A protein surface that mixes hydrocarbon with exposed backbone poses two problems at once: its nonpolar side chains need covering, and any polar group covered along with them needs a partner to replace water. The site considered here, on a recombinase, is such a surface. Strands and loops, with a little helix, present aromatic and aliphatic side chains among polar and charged ones.

The target sequence is: MDNMSIYNALRTPPKEALTPITEGRMKGKSDISPMWRIKALTERFGPCGIGWKYEMTRQWLETGAEGSIKAFCNILLYVKYEDKWSEAIPGTGGSSFVAKERNGLYTSDECYKMALTDAISVACKALGMAGDVYWQNDPTKYIERPQSEPDKPGPICNRCGKRLQPVRGRDGRTRTPEQTADYSRKTYGHVLCMNCQKQERENDGAAGYRGGER

The starting binder, a minibinder of 91 residues, is: PSANAKQLLRRYEMIKGKKTGEPTLDDLAMAMKDMVAIANEPSMTQADVQQMKNFTRELAAIINLHKRGGKRAAHRKLVRLLRRVLAALYR

Computed backbone of the complex, before any changes:
């Protein structure tokens, strides 16, 4: 069994599962649909309760400055693989309950629900869920982010995080970044630039013939 | 009643005994901390936690009123709120 088979099945959310984040520390990055996570787990492992499950082990509140409050939740995630339940995969999530805003304190009606959703996302990350998005969102000190280009259109390589560039083929034609991304999705299951496609081909040897539309 | 409930009772008595409008923002924030400690107790049911969250929403509104300069009204609302919270905890 390939150690990457689960990771590769879960790593690339479809475009419709992503929503740009427009404010705060995560501005310019993508938010991932919680419903897509559930669908991805269900497709890979089977229905909740049969092929995957989670157990909430704790929820609690923590105070911050001047009356602010955050809610937290711990879960244990389990997936069934080769007819056996996995070991527990822990996740801790948090959400604001009482937030300190410019005009005073604001309260959330669903802080525990949001904390639970966050905890599940953390546990799923250990399985590789949406890993390609997290690579793009990773705020590393060695990657310079152009401040003037946060909304620039175009596909991004899921392995290296760089925006795909037009590529001139051996036939002299220029392929758009969208054409390269479409080929990469069909061939390798996620969006890769030409350099990362080459590396993937060398590692896999034969991936490239499964290109059906759906 | 839990140690956290007894702490809230002591805070209520202190706040009630102050002159009208005298409680500070810190007094209100400490009341919030007491209520959160109660909400975190293992004996709390889901319904109990929801009730405590509702009380916490009321306290957040009182803190906002205090910050806007309504200190006398915030003091009176705080005393009434803590009385309701304690009544729920001791019964």

The binder meets the site with its second and third helices. Every structure described here, and every gain, loss or lack of change, is a computed estimate and not a measurement. Each design mutates the incumbent, the best binder up to that point, and is compared with it.

## Design 1: N64D

Binder Asn64, in helix 3, rests against target Gly104 and Leu105 and hydrogen-bonds to the Leu105 backbone. N64D is predicted to be deleterious. The aspartate forms a salt bridge with target Lys100 but gives up the original contacts, and binder Val36, Thr56 and Arg57 each lose a contact too. A carboxylate cannot donate a hydrogen bond as an amide can, and the new charge pair apparently does not compensate.

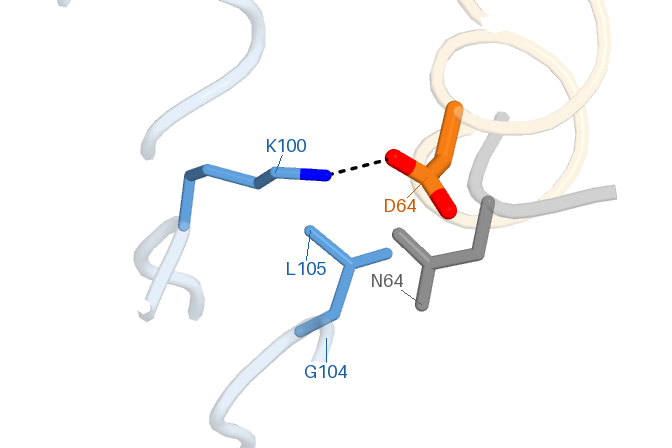
N64D beside target Lys100, Gly104 and Leu105, with the old side chain gray, the new one orange and the target's residues blue. Each close-up shows one of several predicted models, with close polar atoms joined by dashes; some don't hold up in repeat predictions, and the text doesn't count them.

## Design 2: N64V

N64V replaces the same amide, the partner of the Leu105 backbone, with a branched hydrocarbon. The mutation is computed to be strongly unfavorable, and no reliable binding arrangement emerges. Valine and aspartate both lack a side-chain hydrogen-bond donor, which suggests that this position needs one, even with a leucine next to it.

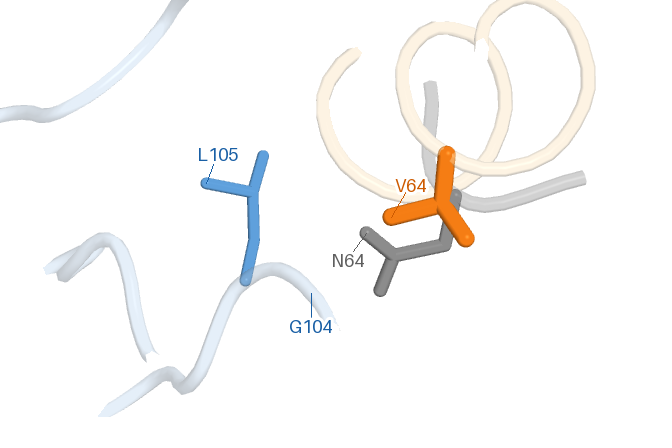
N64V with target Gly104 and Leu105.

## Design 3: K53W and N64Y

Binder Lys53, in helix 3, lies against target Phe97 and Tyr112, while Asn64 holds the Gly104–Leu105 segment. K53W and N64Y put aromatic rings at both positions. Together they are predicted to be highly deleterious, leaving the binder's placement uncertain. Losing the Asn64 amide could suffice to explain this, so the tryptophan cannot be judged separately.

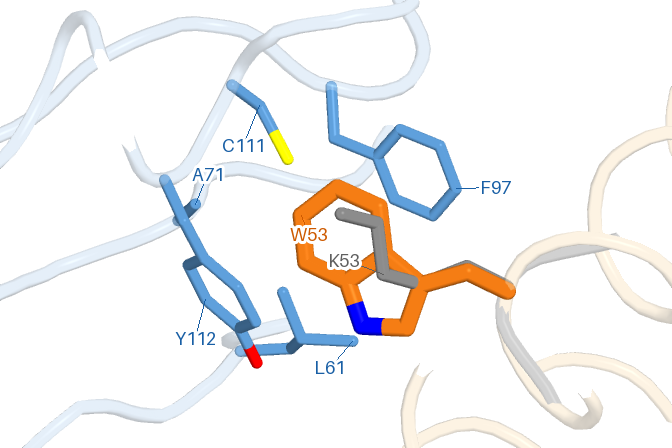
K53W, laid onto the incumbent's pose, with target Leu61, Ala71, Phe97, Cys111 and Tyr112.

## Design 4: V36T and K53R

Binder Val36, in helix 2, fits against target Leu61, Thr63 and Ile69. V36T exchanges one of its methyls for a hydroxyl, while K53R enlarges the cation beside Phe97 and Tyr112. The pair is computed to be very unfavorable, with no dependable model of the complex. A hydroxyl may be costly to bury there, or the guanidinium may fit poorly; the design does not distinguish the two.

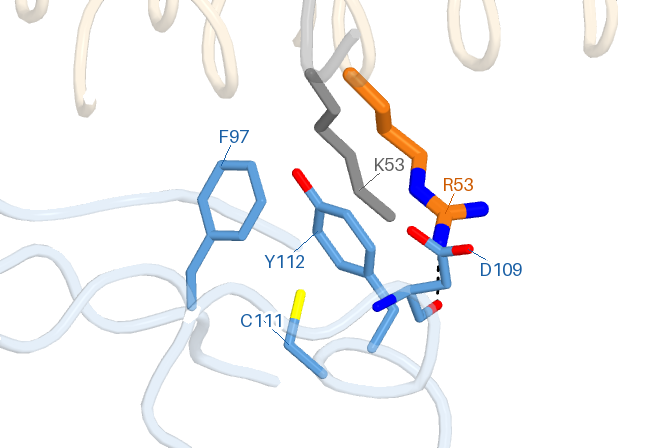
K53R with target Phe97, Asp109, Cys111 and Tyr112.

## Design 5: N40M and T56M

Binder Asn40, in helix 2, touches target Trp60 and Leu61 and hydrogen-bonds to the Leu61 backbone. Thr56, in helix 3, contacts target Phe97. N40M with T56M is predicted to be severely deleterious, and the binder finds no convincing position. Methionine cannot reproduce the amide's bond to the strand, although crowding at position 56 may also contribute.

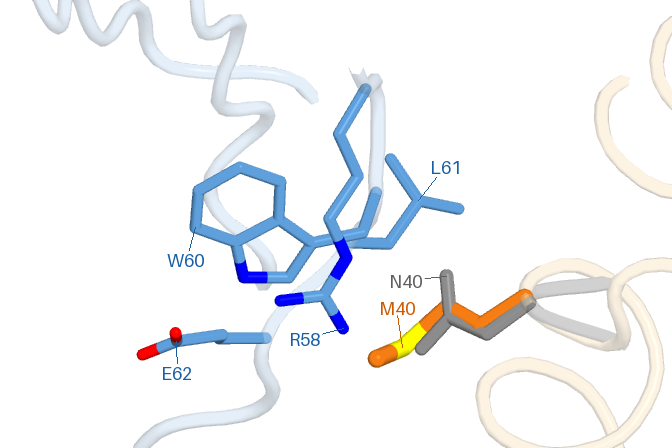
N40M, laid onto the incumbent's pose, with target Arg58, Trp60, Leu61 and Glu62.

## Design 6: A29S and R57Y

Binder Ala29, in helix 2, only grazes target Gly67. Arg57, in helix 3, lies against target Phe97 and Thr107, hydrogen-bonds to the Ser108 backbone and pairs with Asp109. Combining A29S and R57Y is computed to be strongly unfavorable, and no binding mode is well supported. The arginine is the likelier source of the loss, since tyrosine lacks its charge and flexible reach, but neither mutation is tested alone.

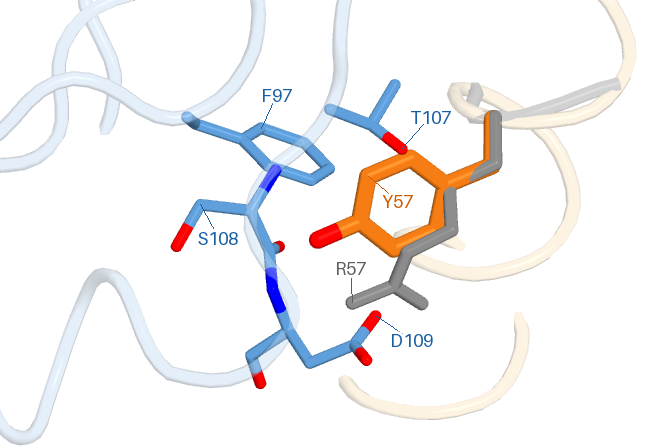
R57Y, laid onto the incumbent's pose, with target Phe97, Thr107, Ser108 and Asp109.

## Design 7: V36H

V36H sets an imidazole where the binder's valine meets target Leu61, Thr63 and Ile69. This single mutation is predicted to be deleterious by a wide margin. The complex cannot be modelled with confidence, plausibly because histidine is both larger and more polar than this mostly aliphatic patch accepts.

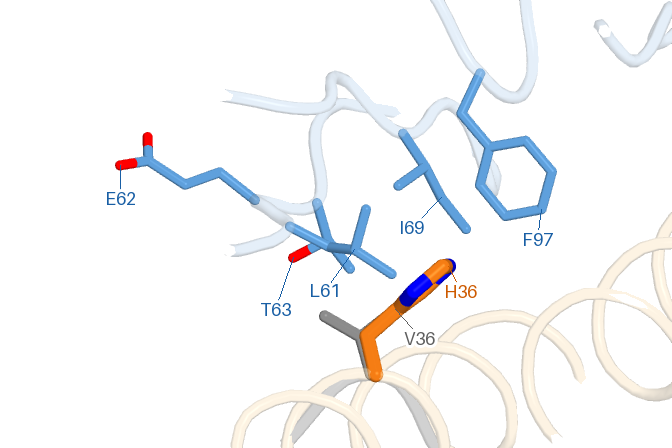
V36H, laid onto the incumbent's pose, with target Leu61, Glu62, Thr63, Ile69 and Phe97.

## Design 8: N40T and K67R

N40T shortens the binder side chain that bonds to the Leu61 backbone, and K67R alters the helix 3 lysine that forms a salt bridge with target Glu66. The computed effect is very unfavorable, with no trustworthy placement. Arginine keeps the charge, so suspicion falls on threonine, whose hydroxyl may not reach the strand, though the two mutations are not separated.

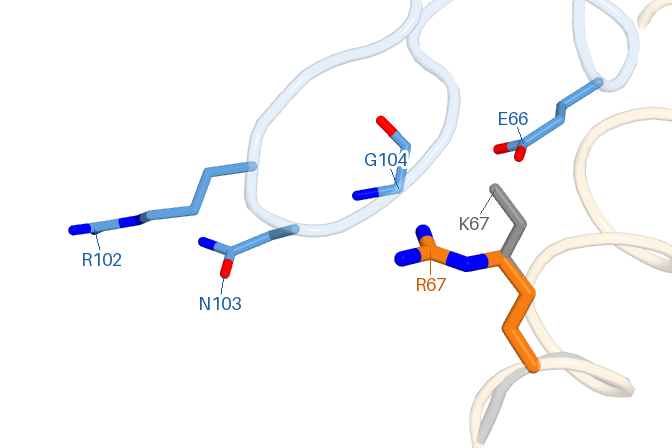
K67R, laid onto the incumbent's pose, with target Glu66, Arg102, Asn103 and Gly104.

## Design 9: E22K and A60V

E22K reverses the charge of a binder loop residue that has no persistent target contact. A60V enlarges a helix 3 alanine that touches target Leu105. The pair is predicted to be beneficial and becomes the incumbent. Val60 keeps Leu105 and also reaches target Val98 and Thr107, while Lys22 remains uninvolved and the Lys67–Glu66 salt bridge disappears. The two added methyls probably fill vacant space, although an indirect effect of the charge reversal cannot be excluded.

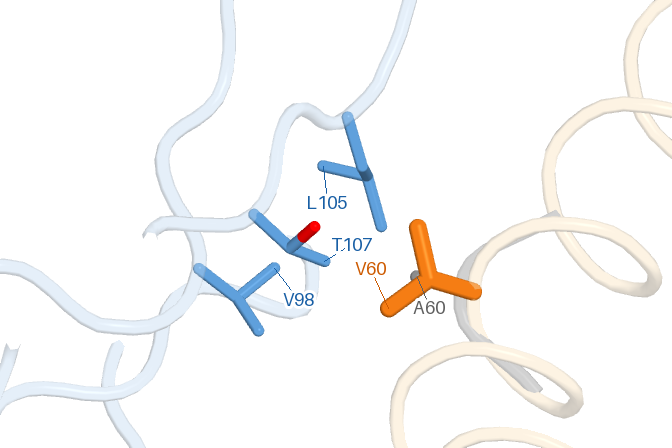
A60V with target Val98, Leu105 and Thr107.

## Design 10: V36E and K53P

V36E brings a carboxylate to the patch formed by target Leu61, Thr63 and Ile69, and K53P replaces the lysine lying on Phe97 and Tyr112. The combination is computed to be highly unfavorable, yielding no credible complex. Either could be responsible: burying a charge is expensive, and proline within a helix removes a backbone hydrogen bond.

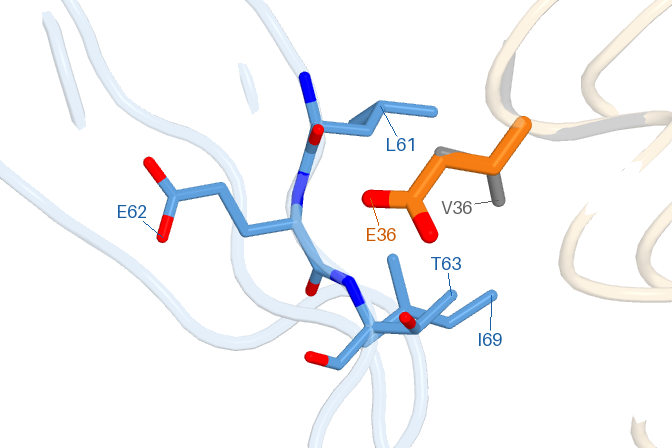
V36E, laid onto the incumbent's pose, with target Leu61, Glu62, Thr63 and Ile69.

## Design 11: N40L and R57Q

In the incumbent, Asn40 still bonds to the Leu61 backbone, and Arg57 contacts target Thr107 and forms a salt bridge with Asp109. N40L and R57Q together are predicted to be strongly deleterious. The binding geometry is left unresolved. Leucine approximates asparagine's shape without its polarity, and glutamine lacks arginine's charge, so the loss may come from either anchor or both.

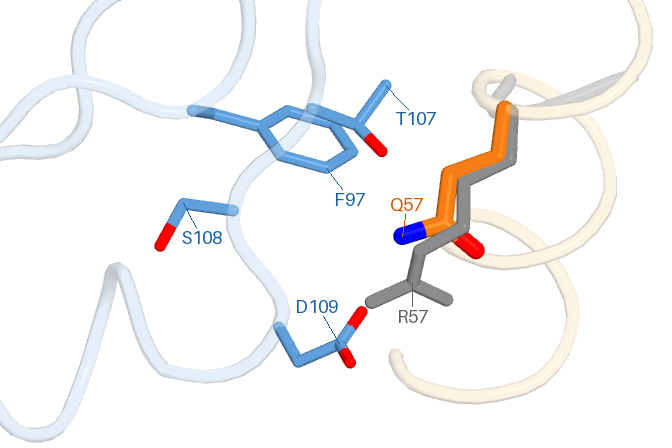
R57Q, laid onto the incumbent's pose, with target Phe97, Thr107, Ser108 and Asp109.

## Design 12: N40Y

N40Y, made alone, exchanges the binder amide beside target Trp60 and Leu61 for a phenol. It is computed to be very unfavorable, and the binder has no well-defined position. Tyrosine can hydrogen-bond, but its hydroxyl sits much farther from the helix and presumably cannot take the amide's place against the strand.

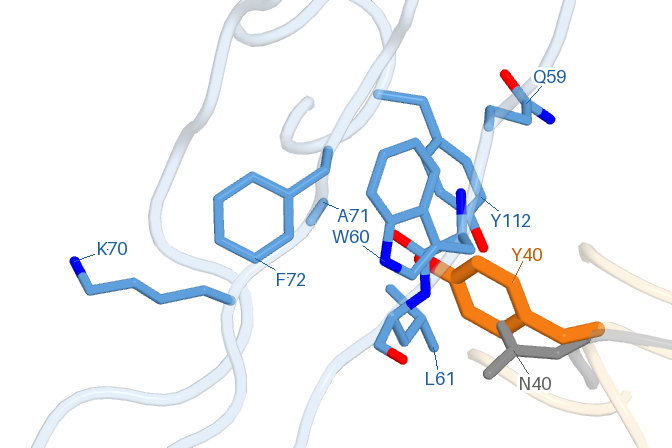
N40Y, laid onto the incumbent's pose, with target Gln59, Trp60, Leu61, Lys70, Ala71, Phe72 and Tyr112.

## Design 13: N40W

N40W offers target Trp60 and Leu61 an indole in place of the same asparagine. A large deleterious effect is predicted, again without a reliable complex. Together with the other replacements at this position, the result suggests that added nonpolar surface is no substitute for a compact amide matched to the backbone.

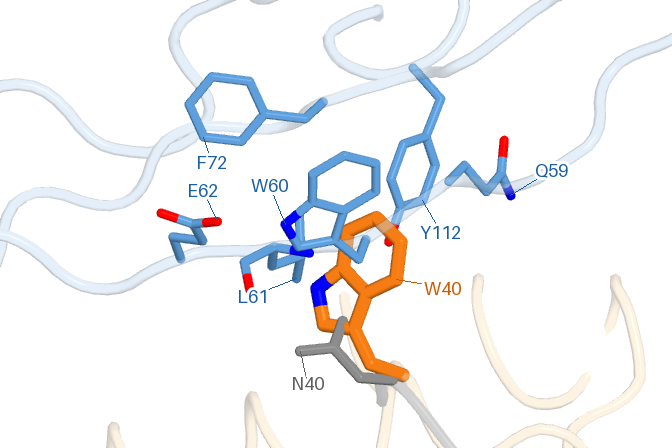
N40W, laid onto the incumbent's pose, with target Gln59, Trp60, Leu61, Glu62, Phe72 and Tyr112.

## Design 14: V60I

V60I adds one carbon to the binder valine seated among target Val98, Leu105 and Thr107. The mutation is computed to be severely unfavorable, and no convincing fit is found. Since alanine and valine are both accommodated, the likely explanation is a tight limit on size, which isoleucine exceeds.

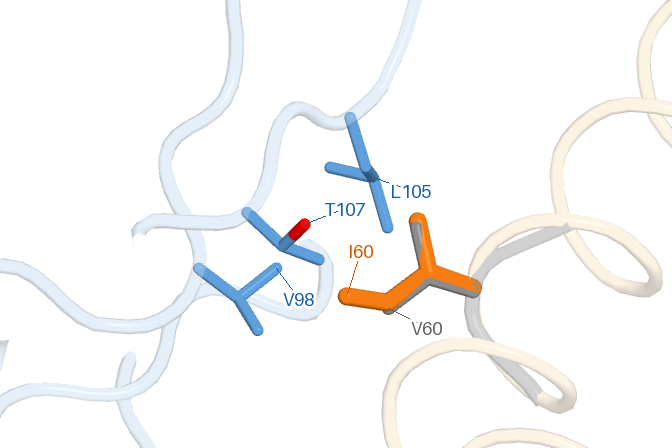
V60I, laid onto the incumbent's pose, with target Val98, Leu105 and Thr107.

## Design 15: K53M

K53M replaces the binder lysine on target Phe97 and Tyr112 with an uncharged chain of similar length. It is predicted to be beneficial and is carried forward in the new incumbent. Met53 touches the same two rings; elsewhere, binder Met32 gains contact with target Gly67 and Val49 loosens its contact with Tyr112. Methionine probably preserves the lysine's flexible packing while avoiding the cost of partly burying a charge. Tryptophan, arginine and proline, each tried alongside another mutation, lack this slim shape.

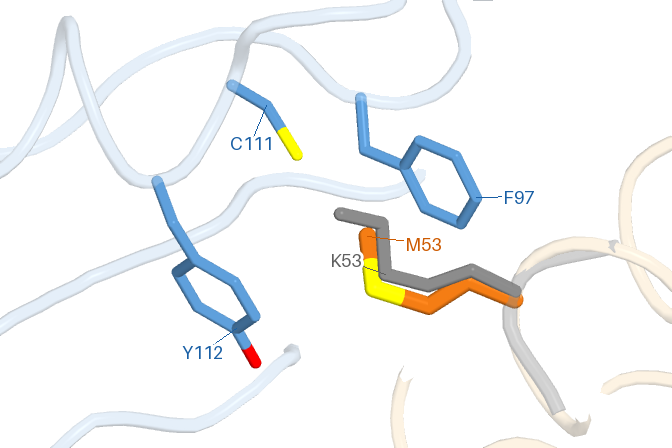
K53M with target Phe97, Cys111 and Tyr112, the earlier binder laid onto the new pose.

## Design 16: A29L and V49I

Binder Ala29 now has no consistent target contact, and Val49, in helix 3, only brushes target Tyr112. A29L and V49I enlarge both. The pair is computed to be favorable and becomes the incumbent. Leu29 lightly touches target Glu66 and Gly67, and Ile49 skims Gln59 and Tyr112. Such faint contacts do not clearly explain the gain, and neither mutation can be credited individually.

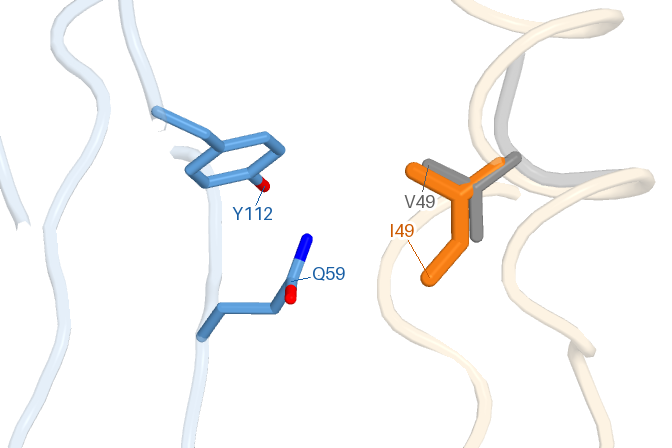
V49I with target Gln59 and Tyr112.

## Design 17: M32Q and N40Y

Binder Met32, in helix 2, covers target Gly67 and Ile69, while Asn40 contacts Trp60 and bonds to the Leu61 backbone. M32Q with N40Y is predicted to be strongly deleterious. Gln32 retains both contacts and adds a hydrogen bond to the Gly67 backbone. Tyr40 lies against target Arg58 and Trp60 and hydrogen-bonds to Arg58, but the bond to Leu61 is gone, as is that of binder Arg57 to the Ser108 backbone. Given the result for N40Y alone, the new bonds probably fail to make up for the lost anchor; the glutamine's own effect is unknown.

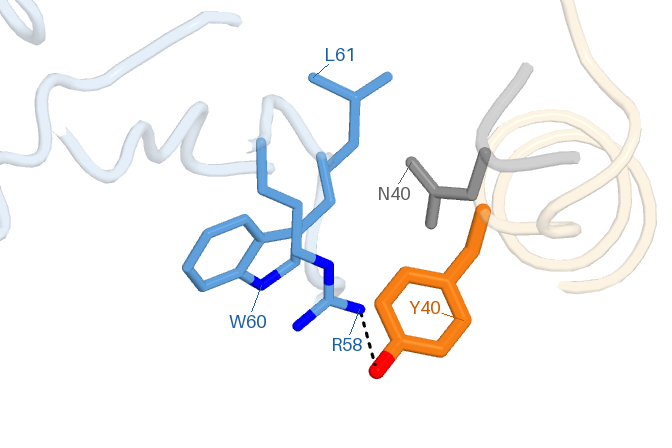
N40Y with target Arg58, Trp60 and Leu61.

## What the target asks of a binder

The best binder is design 16, which carries E22K, A29L, V49I, K53M and A60V. It is computed to be far more favorable than the start, with a confidently modelled interface.

Its sequence is: PSANAKQLLRRYEMIKGKKTGKPTLDDLLMAMKDMVAIANEPSMTQADIQQMMNFTRELVAIINLHKRGGKRAAHRKLVRLLRRVLAALYR

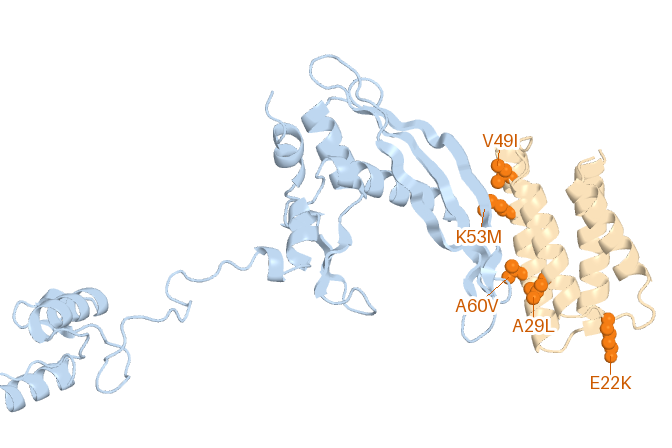
The whole final complex, with the target pale blue, the binder pale orange and the side chains that differ from the start as orange spheres.

The predictions favor polar anchors to the target's backbone, with closely fitted nonpolar side chains between them. Binder Asn40 bonds to target Leu61 and Asn64 to Leu105, and every design that replaces either amide fares worse. Arg57, which bonds to Ser108 and lies on Phe97 and Thr107, also appears worth keeping, although it is only ever changed in pairs.

Between the anchors, the predictions favor valine at binder position 36 against Leu61, Thr63 and Ile69, methionine at 53 against Phe97 and Tyr112, and valine at 60 against Val98, Leu105 and Thr107. Binder Met32, Lys33, Thr56 and Ile63 complete the packing, and Gln46 hydrogen-bonds to target Gln59. The peripheral positions 29 and 49 accept larger aliphatic residues.

The predictions disfavor polar or bulky groups at position 36, growth beyond valine at 60, and trading a backbone-binding amide for a ring, a hydrocarbon or a salt bridge.